# Variants of a nanobody against a response regulator receiver protein

The target was a response regulator receiver protein from Cyanophyceae.

Target sequence: MNKVLVVDDSLTDRKVVSAYLEQAGLTVLDASSAEEAMDKLTQYQPSLIVLDVVMGGKSGFEMCRTLKAEQSTKPIPIILCSSKSTEADKMWGNVVGADAYLTKPVNRDELINKVKQLINR

Starting nanobody, numbered sequentially along the chain: EVQLVESGGGLVQPGRSLTLSCAASGFITDSDILGWYRQAPGKQRELVAAIIGDRTSYADSVKGRFTISRDNAKNSIYLQMNSLRPEDTALYYCARRVDRYGRSFYVWGQGTQVTVSS

Backbone model:
Amino acid sequence: MNKVLVVDDSLTDRKVVSAYLEQAGLTVLDASSAEEAMDKLTQYQPSLIVLDVVMGGKSGFEMCRTLKAEQSTKPIPIILCSSKSTEADKMWGNVVGADAYLTKPVNRDELINKVKQLINR
Amino acid sequence: EVQLVESGGGLVQPGRSLTLSCAASGFITDSDILGWYRQAPGKQRELVAAIIGDRTSYADSVKGRFTISRDNAKNSIYLQMNSLRPEDTALYYCARRVDRYGRSFYVWGQGTQVTVSS
């Protein structure tokens, strides 16, 4: 059973992303902060993380960098999501180890295609 | 506090090469997020190359021509610029990106000018 962790401090954005994933037959874990997400990662082994960049606590870039530096979490694919989608933002996302970068508002088909592509690798 | 100083700019002809250097006043480690930005007259500053550890990323406009590298022992990063074009003319800045507590900010150098003209 594939579990996807959705991390976003916006209740609305988190619910939209979770609904898209559930409609595609995926089991969703959610977190409202990087800190809550890190706690859940001590208990669960998700197949993929969808991670908001701009959050009130640690940013999605900080969390992504941390997870990609740790051997136990490094293999987990990470999709970053942000309302900011400049070429620089995508380059910074790539260099910290993100596997994909999606622009908010999140497109359902784009999200599901990326998730299925990254999980099936 | 780490300060960054760029050097190696100059006037060059199209098709030639330059190497830019950026010296840091403090230690650089594999976990530092470092890059080169450029700003042409009347344009916004744009990121052209980025590095953390062994991972690199490049803007499409410079991919295959520019190479970022790091030497932690010398507290320096470099930008090798090959096959230079007039549109590469810009003030080039070394930058360290810092992400803390939901915020991103940069430590900048003063810049080094690269002018590509016949």
């Amino acid at each position: 059973m594939n579990k996807v962790l959705v991390v976003d401090d916006s209740l609305t954005d988190r619910k939209v992303v979770s609904a898209y994933l559930e409609q595609a037959g995926l089991t969703v874990l959610d977190a409202s902060s990087a800190e809550e997400a890190m706690d859940k990662l001590t208990q669960y082994q998700p197949s993929l993380i969808v991670l908001d960049v701009v959050m009130g606590g640690k940013s999605g870039f900080e969390m992504c960098r941390t997870l990609k530096a740790e051997q136990s979490t490094k293999p987990i694919p990470i999709i970053l999501c942000s309302s900011k989608s400049t070429e620089a933002d995508k380059m910074w996302g790539n260099v910290v180890g993100a596997d994909a970068y999606l622009t908010k508002p999140v497109n359902r088909d784009e999200l599901i295609n990326k998730v299925k592509q990254l999980i099936n690798r | 506090e780490v300060q960054l100083v760029e050097s190696g700019g100059g006037l060059v002809q199209p098709g030639r090469s330059l190497t830019l250097s950026c010296a840091a006043s403090g230690f650089i480690t594999d976990s530092d997020i470092l890059g080169w930005y450029r700003q042409a007259p009347g344009k916004q500053r744009e990121l052209v190359a980025a590095i953390i550890g062994d991972r690199t990323s490049y803007a499409d406009s410079v991919k295959g021509r520019f190479t970022i590298s790091r030497d932690n022992a010398k507290n320096s990063i470099y930008l090798q610029m090959n096959s230079l074009r007039p549109e590469d003319t810009a003030l080039y800045y070394c930058a360290r990106r810092v992400d803390r507590y939901g915020r991103s900010f940069y430590v900048w150098g003063q810049g080094t000018q690269v002018t590509v003209s016949s």

All structures, and every gain, loss or neutral effect described here, were computed rather than measured.

## CDR2 position 52 and CDR3 positions 97 and 99

Mutant 1 carried phenylalanine in place of Ile52 and tyrosine in place of Asp99. In the starting nanobody, the first parent, Ile52 lay against target Arg65 and Val95, while Asp99 only grazed target Ser59, Phe61 and Glu62. Predicted binding was about equivalent to that of the parent, which was retained. Phe52 additionally reached target Val96, and Tyr99 rested on target Phe61, which binder Arg97 no longer contacted. The two changes could have been individually neutral or could have offset each other.

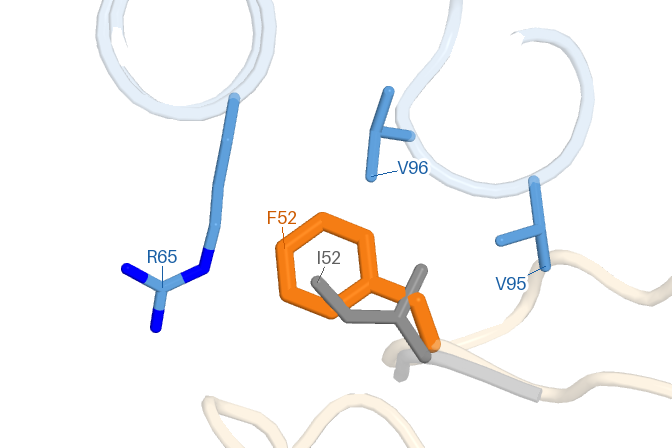
Phenylalanine (orange) in place of Ile52 (gray), with target Arg65, Val95 and Val96 (blue). The close-ups each come from a single predicted structure, whose polar contacts are dashed; the discussion ignores those that don't recur across predictions.

Mutant 2 had only phenylalanine in place of Ile52, the neighbor of target Arg65 and Val95. The computed verdict was strongly favorable, and this became the parent. Phe52 again added target Val96, and binder Asp99 settled against target Phe61. The larger ring probably covered the two valines more fully. By implication, Tyr99 had cancelled this benefit in mutant 1.

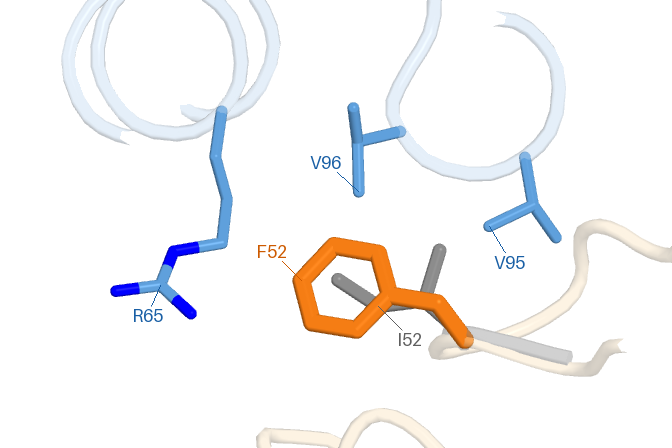
Phenylalanine in place of Ile52, with target Arg65, Val95 and Val96.

Mutant 3 placed valine at the site of Asp99, which now lay against target Phe61 and Glu62. Under this change, predicted affinity moved downward, and aspartate was kept. Val99 contacted target Ser59 and Phe61, and binder Gly102 gained a backbone hydrogen bond with target Met55. However, binder Asp60 lost its backbone hydrogen bond to target Glu87, and binder Arg97 left target Phe61. Both replacements of Asp99 thus disturbed Arg97, suggesting that the aspartate helped to position it.

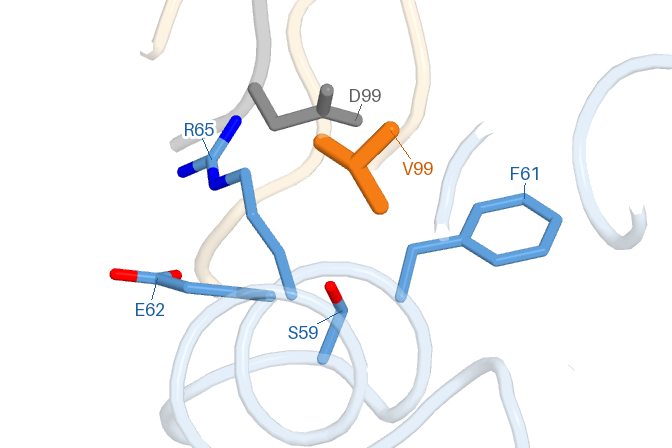
Valine in place of Asp99, with target Ser59, Phe61, Glu62 and Arg65.

Mutant 4 had glycine in place of Arg97, whose side chain spanned target Phe61 and Trp92. With glycine present, modelled binding fell sharply, and the parent stood. Gly97 scarcely reached target Trp92, and binder Arg55 lost its hydrogen bonds to the target backbone. Removing the long side chain probably left a gap beside the two aromatic rings and may have loosened CDR3.

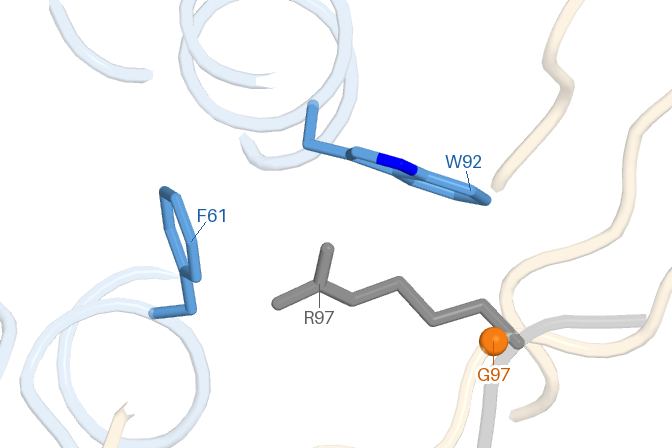
Glycine in place of Arg97, with target Phe61 and Trp92.

## Along CDR2 and the CDR3 loop

Mutant 5 combined tryptophan in place of Ala50 with histidine in place of Arg55, both in CDR2. Ala50 sat against target Trp92 and Val95; Arg55 hydrogen-bonded to the backbone of target Asn94 and Val95 and lay over Val95 and Gly97. Incorporating the pair was predicted to reduce affinity greatly, and neither was kept. No reliable binding pose emerged, so new contacts could not be assigned. Crowding by tryptophan and the shorter reach of histidine were both plausible causes.

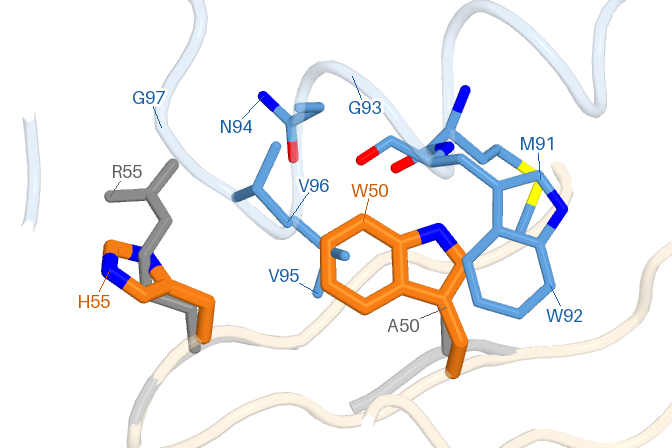
Tryptophan in place of Ala50 and histidine in place of Arg55, overlaid on the parent's pose, with target residues Met91 to Gly97.

Mutant 6 had leucine in place of Gly102, a CDR3 residue that shared a backbone hydrogen bond with target Gly57. Its expected affinity was lower than the parent's, so glycine stayed. Leu102 touched target Val54, Met55 and Gly56, but the hydrogen bond disappeared, as did the contacts of binder Ile33 with target Phe61 and binder Asp60 with target Glu87. The loop may have needed glycine's flexibility to seat properly.

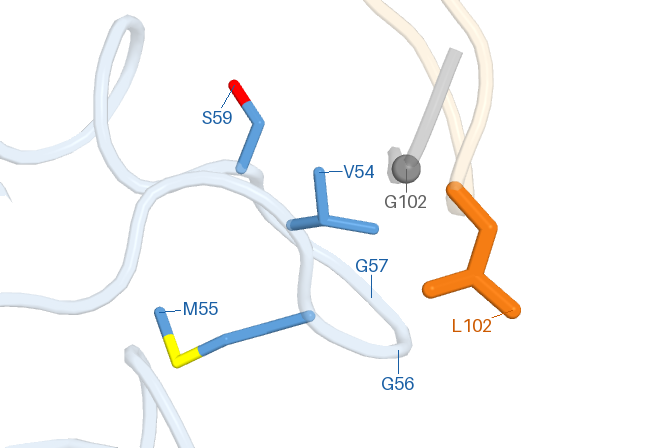
Leucine in place of Gly102, with target Val54, Met55, Gly56, Gly57 and Ser59.

Mutant 7 carried methionine in place of Phe52, which covered target Arg65, Val95 and Val96. Mutant and parent were roughly equivalent in predicted binding, and phenylalanine remained. Met52 reached the same three residues, suggesting that a long, flexible nonpolar chain could stand in for the ring. Binder Arg55 gained contact with target Val96 but lost its hydrogen bonds, and binder Ser57 left target Val95, at no evident net cost.

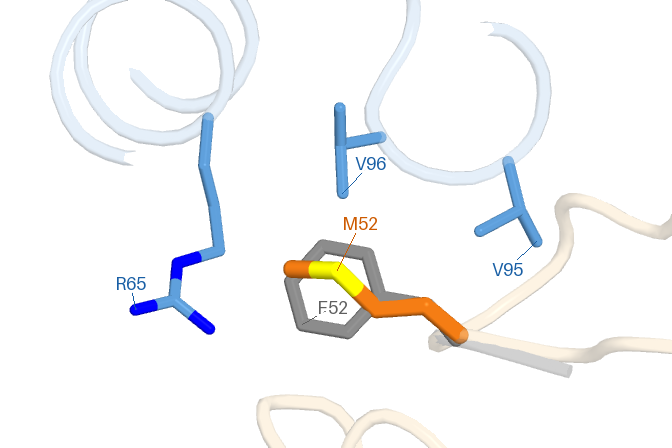
Methionine in place of Phe52, with target Arg65, Val95 and Val96.

Mutant 8 paired tryptophan in place of Tyr58, in CDR2, with isoleucine in place of Arg97. Tyr58 only brushed target Met91, whereas Arg97 bridged target Phe61 and Trp92. The prediction for this pair was strongly unfavorable, and the parent was retained. Trp58 remained peripheral. Ile97 kept only target Trp92, and binder Ile33 and Asp99 also lost target Phe61. Uncovering that ring was the likeliest cause, although neither change was examined alone.

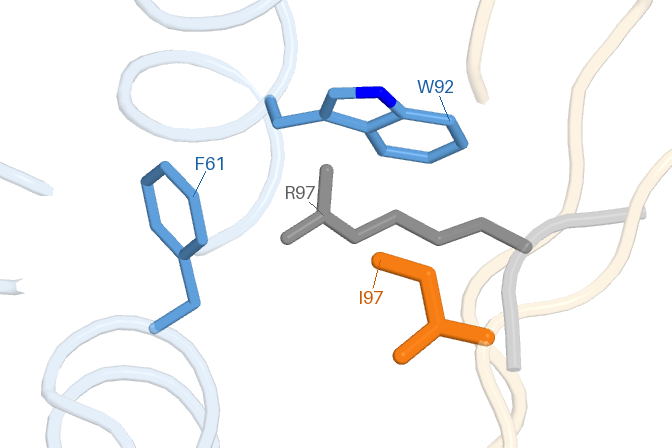
Isoleucine in place of Arg97, with target Phe61 and Trp92.

Mutant 9 paired tyrosine in place of Phe52 with tryptophan in place of Tyr58. Phe52 lay on target Arg65, Val95 and Val96, and Tyr58 skimmed target Met91. Under these changes, computed affinity moved upward, and both passed into the new parent. Each new residue touched the same partners as its predecessor, so the contacts did not explain the gain, and neither change could be credited separately.

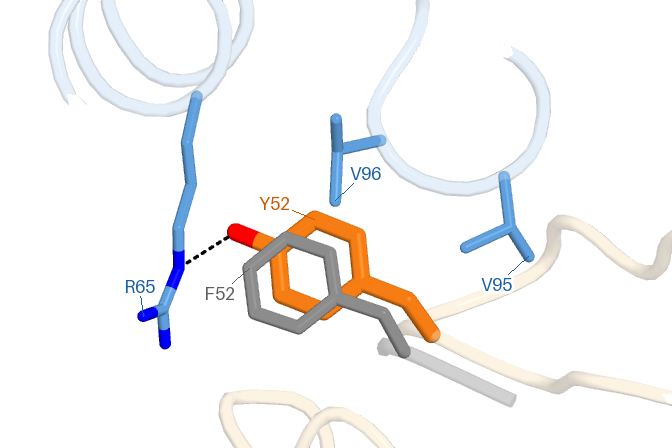
Tyrosine in place of Phe52, with target Arg65, Val95 and Val96.

Mutant 10 had tryptophan in place of Ala50 and glutamine in place of Ser57, also in CDR2. Ala50 faced target Trp92 and Val95, and Ser57 faced target Met91 and Val95. With both changes present, predicted binding fell steeply, and they were dropped. As with the other mutant containing Trp50, the complex could not be modelled with confidence. Larger side chains probably did not fit so close to the target helix, though either change could have contributed.

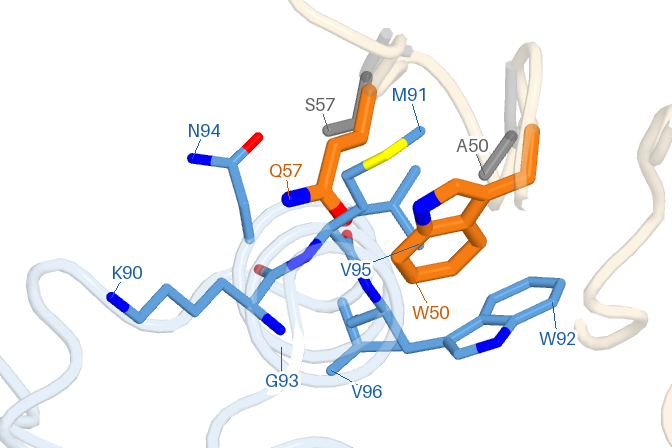
Glutamine in place of Ser57 and tryptophan in place of Ala50, overlaid on the parent's pose, with target residues Lys90 to Val96.

Mutant 11 carried leucine in place of Tyr52, which rested on target Arg65, Val95 and Val96. Introducing leucine reduced the expected affinity, and tyrosine was kept. Leu52 retained all three partners, but binder Ser57 shifted from target Val95 to Asn94, binder Ile33 lost target Phe61, and binder Gly102 lost the backbone hydrogen bond it now made to target Glu62. Like the original isoleucine, leucine may have been too short to fill this site well.

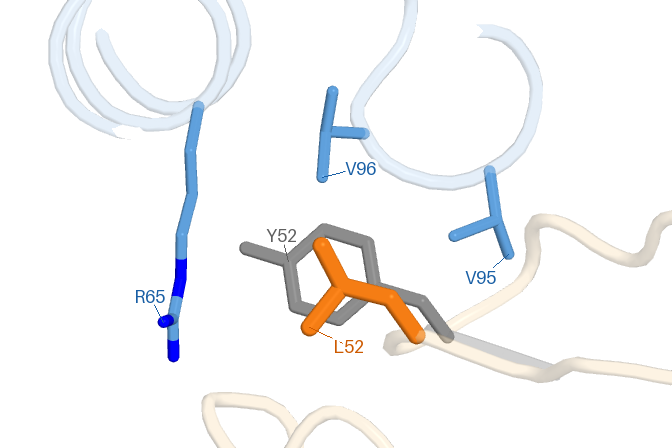
Leucine in place of Tyr52, with target Arg65, Val95 and Val96.

## Around target Trp92 and Val95

Mutant 12 had histidine in place of Tyr106, a CDR3 residue that both leaned on and hydrogen-bonded to target Trp92. Its modelled affinity appeared about the same as that of the parent, which was retained. His106 kept the packing without the hydrogen bond, and binder Asp60 lost its bond to target Glu87. Neither bond therefore seemed essential.

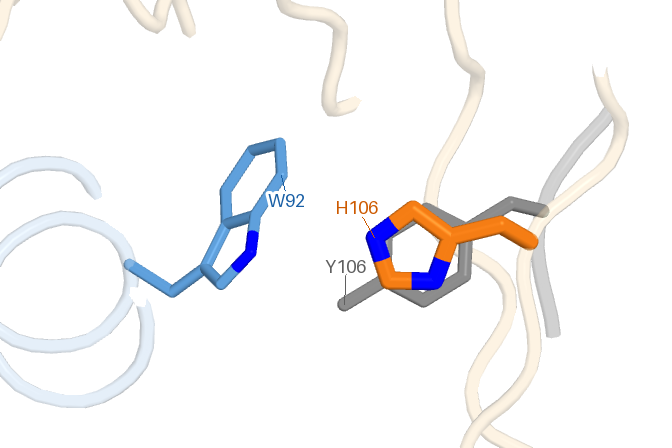
Histidine in place of Tyr106, with target Trp92.

Mutant 13 carried phenylalanine in place of Ser57, next to target Met91 and Val95. Against the parent, its predicted binding was far worse, and serine stayed. Phe57 kept both neighbors and added target Asn94, while binder Asp60 lost both its hydrogen bond and its like-charge proximity to target Glu87. The bulky ring probably displaced the adjoining framework, consistent with the limited room suspected in mutant 10.

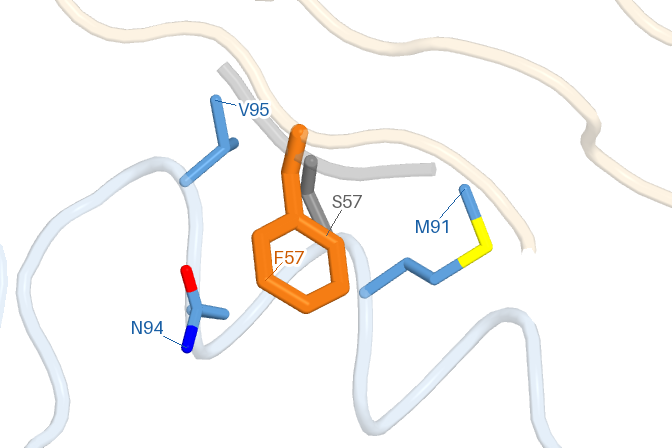
Phenylalanine in place of Ser57, with target Met91, Asn94 and Val95.

Mutant 14 had phenylalanine in place of Arg55, which bonded to the backbone of target Asn94 and Val95 and covered Val95 and Gly97. The computed verdict was highly unfavorable, and arginine was kept. Phe55 touched only target Val95. Arginine can donate hydrogen bonds to the free carbonyls at a helix end, which phenylalanine cannot. Because mutant 7 had tolerated losing those bonds, arginine's reach and charge probably mattered too.

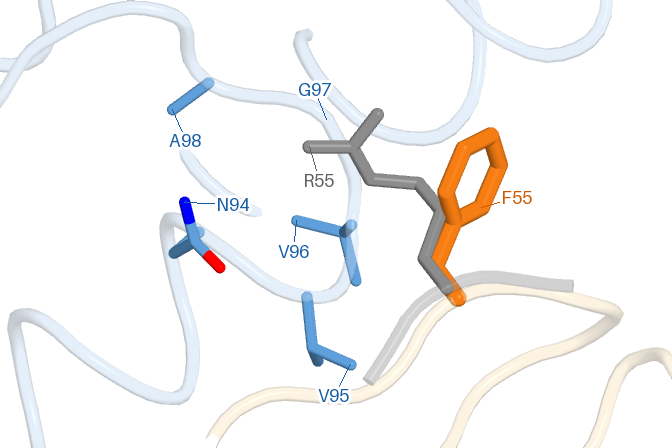
Phenylalanine in place of Arg55, with target residues Asn94 to Ala98.

## CDR1 and CDR3 at target Phe61 and Glu62

Mutant 15 carried leucine in place of Ile33, a CDR1 residue that in the parent touched target Phe61, Arg65 and Trp92. Under this change, predicted affinity moved upward, and the mutant became the parent. Leu33 kept the same partners, and binder Arg100 gained a backbone hydrogen bond to target Glu62. Target Trp92 lost its packing with binder Tyr37 and its hydrogen bond with binder Tyr106. Leucine's different branching may have fitted better between the two target helices.

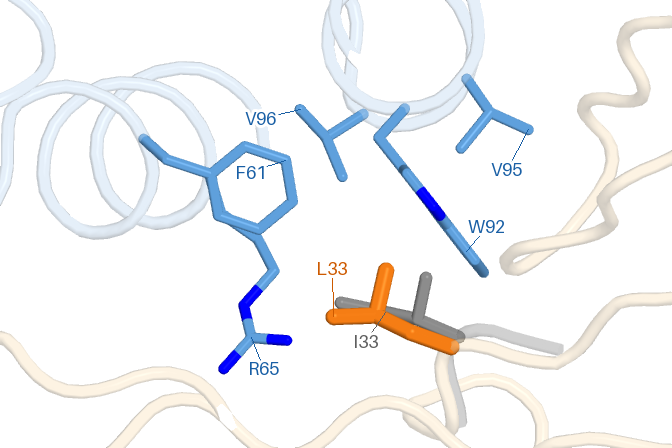
Leucine in place of Ile33, with target Phe61, Arg65, Trp92, Val95 and Val96.

Mutant 16 combined alanine in place of Arg97 with threonine in place of Gly102. Arg97 lay across target Phe61 and Trp92, and the Gly102 backbone bonded to target Glu62. With the pair installed, modelled binding fell heavily, and the parent was retained. Ala97 reached only target Trp92, and Thr102 exchanged the hydrogen bond for contact with target Met55. Binder Asp99 approached the like-charged target Glu62, and binder Arg55 and Ser57 lost their bonds to the target backbone. Earlier single changes at both positions had been unfavorable, so both may have contributed.

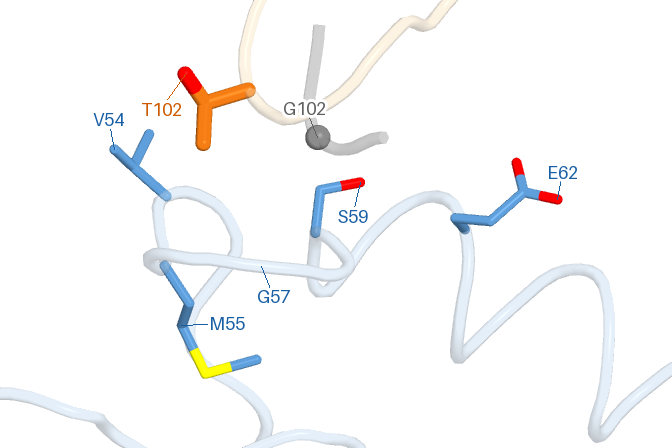
Threonine in place of Gly102, with target Val54, Met55, Gly57, Ser59 and Glu62.

## The interface as a whole

Mutant 15 ranked best overall, with a confidently modelled interface and far better predicted binding than the start. It carried leucine in place of Ile33, tyrosine in place of Ile52 and tryptophan in place of Tyr58.

Final sequence: EVQLVESGGGLVQPGRSLTLSCAASGFITDSDLLGWYRQAPGKQRELVAAIYGDRTSWADSVKGRFTISRDNAKNSIYLQMNSLRPEDTALYYCARRVDRYGRSFYVWGQGTQVTVSS

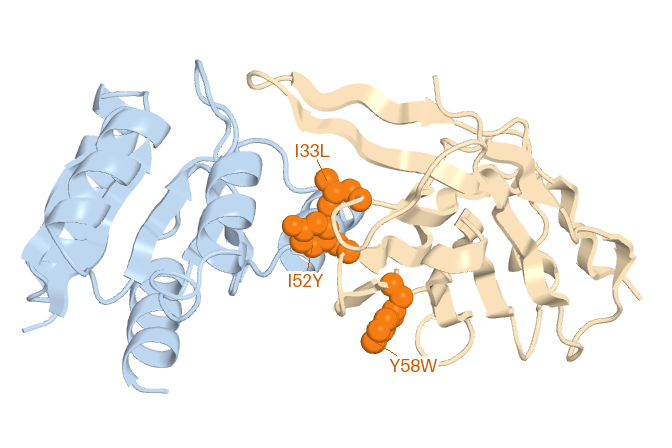
The final complex, with the target pale blue, the binder pale orange and side chains that differ from the start as orange spheres.

The predictions favored a binder that covered the nonpolar patch formed by target Phe61, Met91, Trp92, Val95 and Val96. On the binder, this meant leucine at 33, the long arginine at 97, and an aromatic ring at 52, where methionine matched phenylalanine but shorter branched chains did less well. Arg55 suited the end of the target helix, while Asp99 and Gly102 appeared to support a CDR3 loop whose backbone bonded to target Glu62. Binder Tyr37 and Leu47 also met target Trp92 but were never varied, and position 106 accepted tyrosine or histidine.

The predictions disfavored bulk at binder position 57 and probably 50, and every tested replacement of Arg55, Arg97, Asp99 or Gly102. Extra contacts did not compensate when a change appeared to crowd the helix or drew the binder away from target Phe61.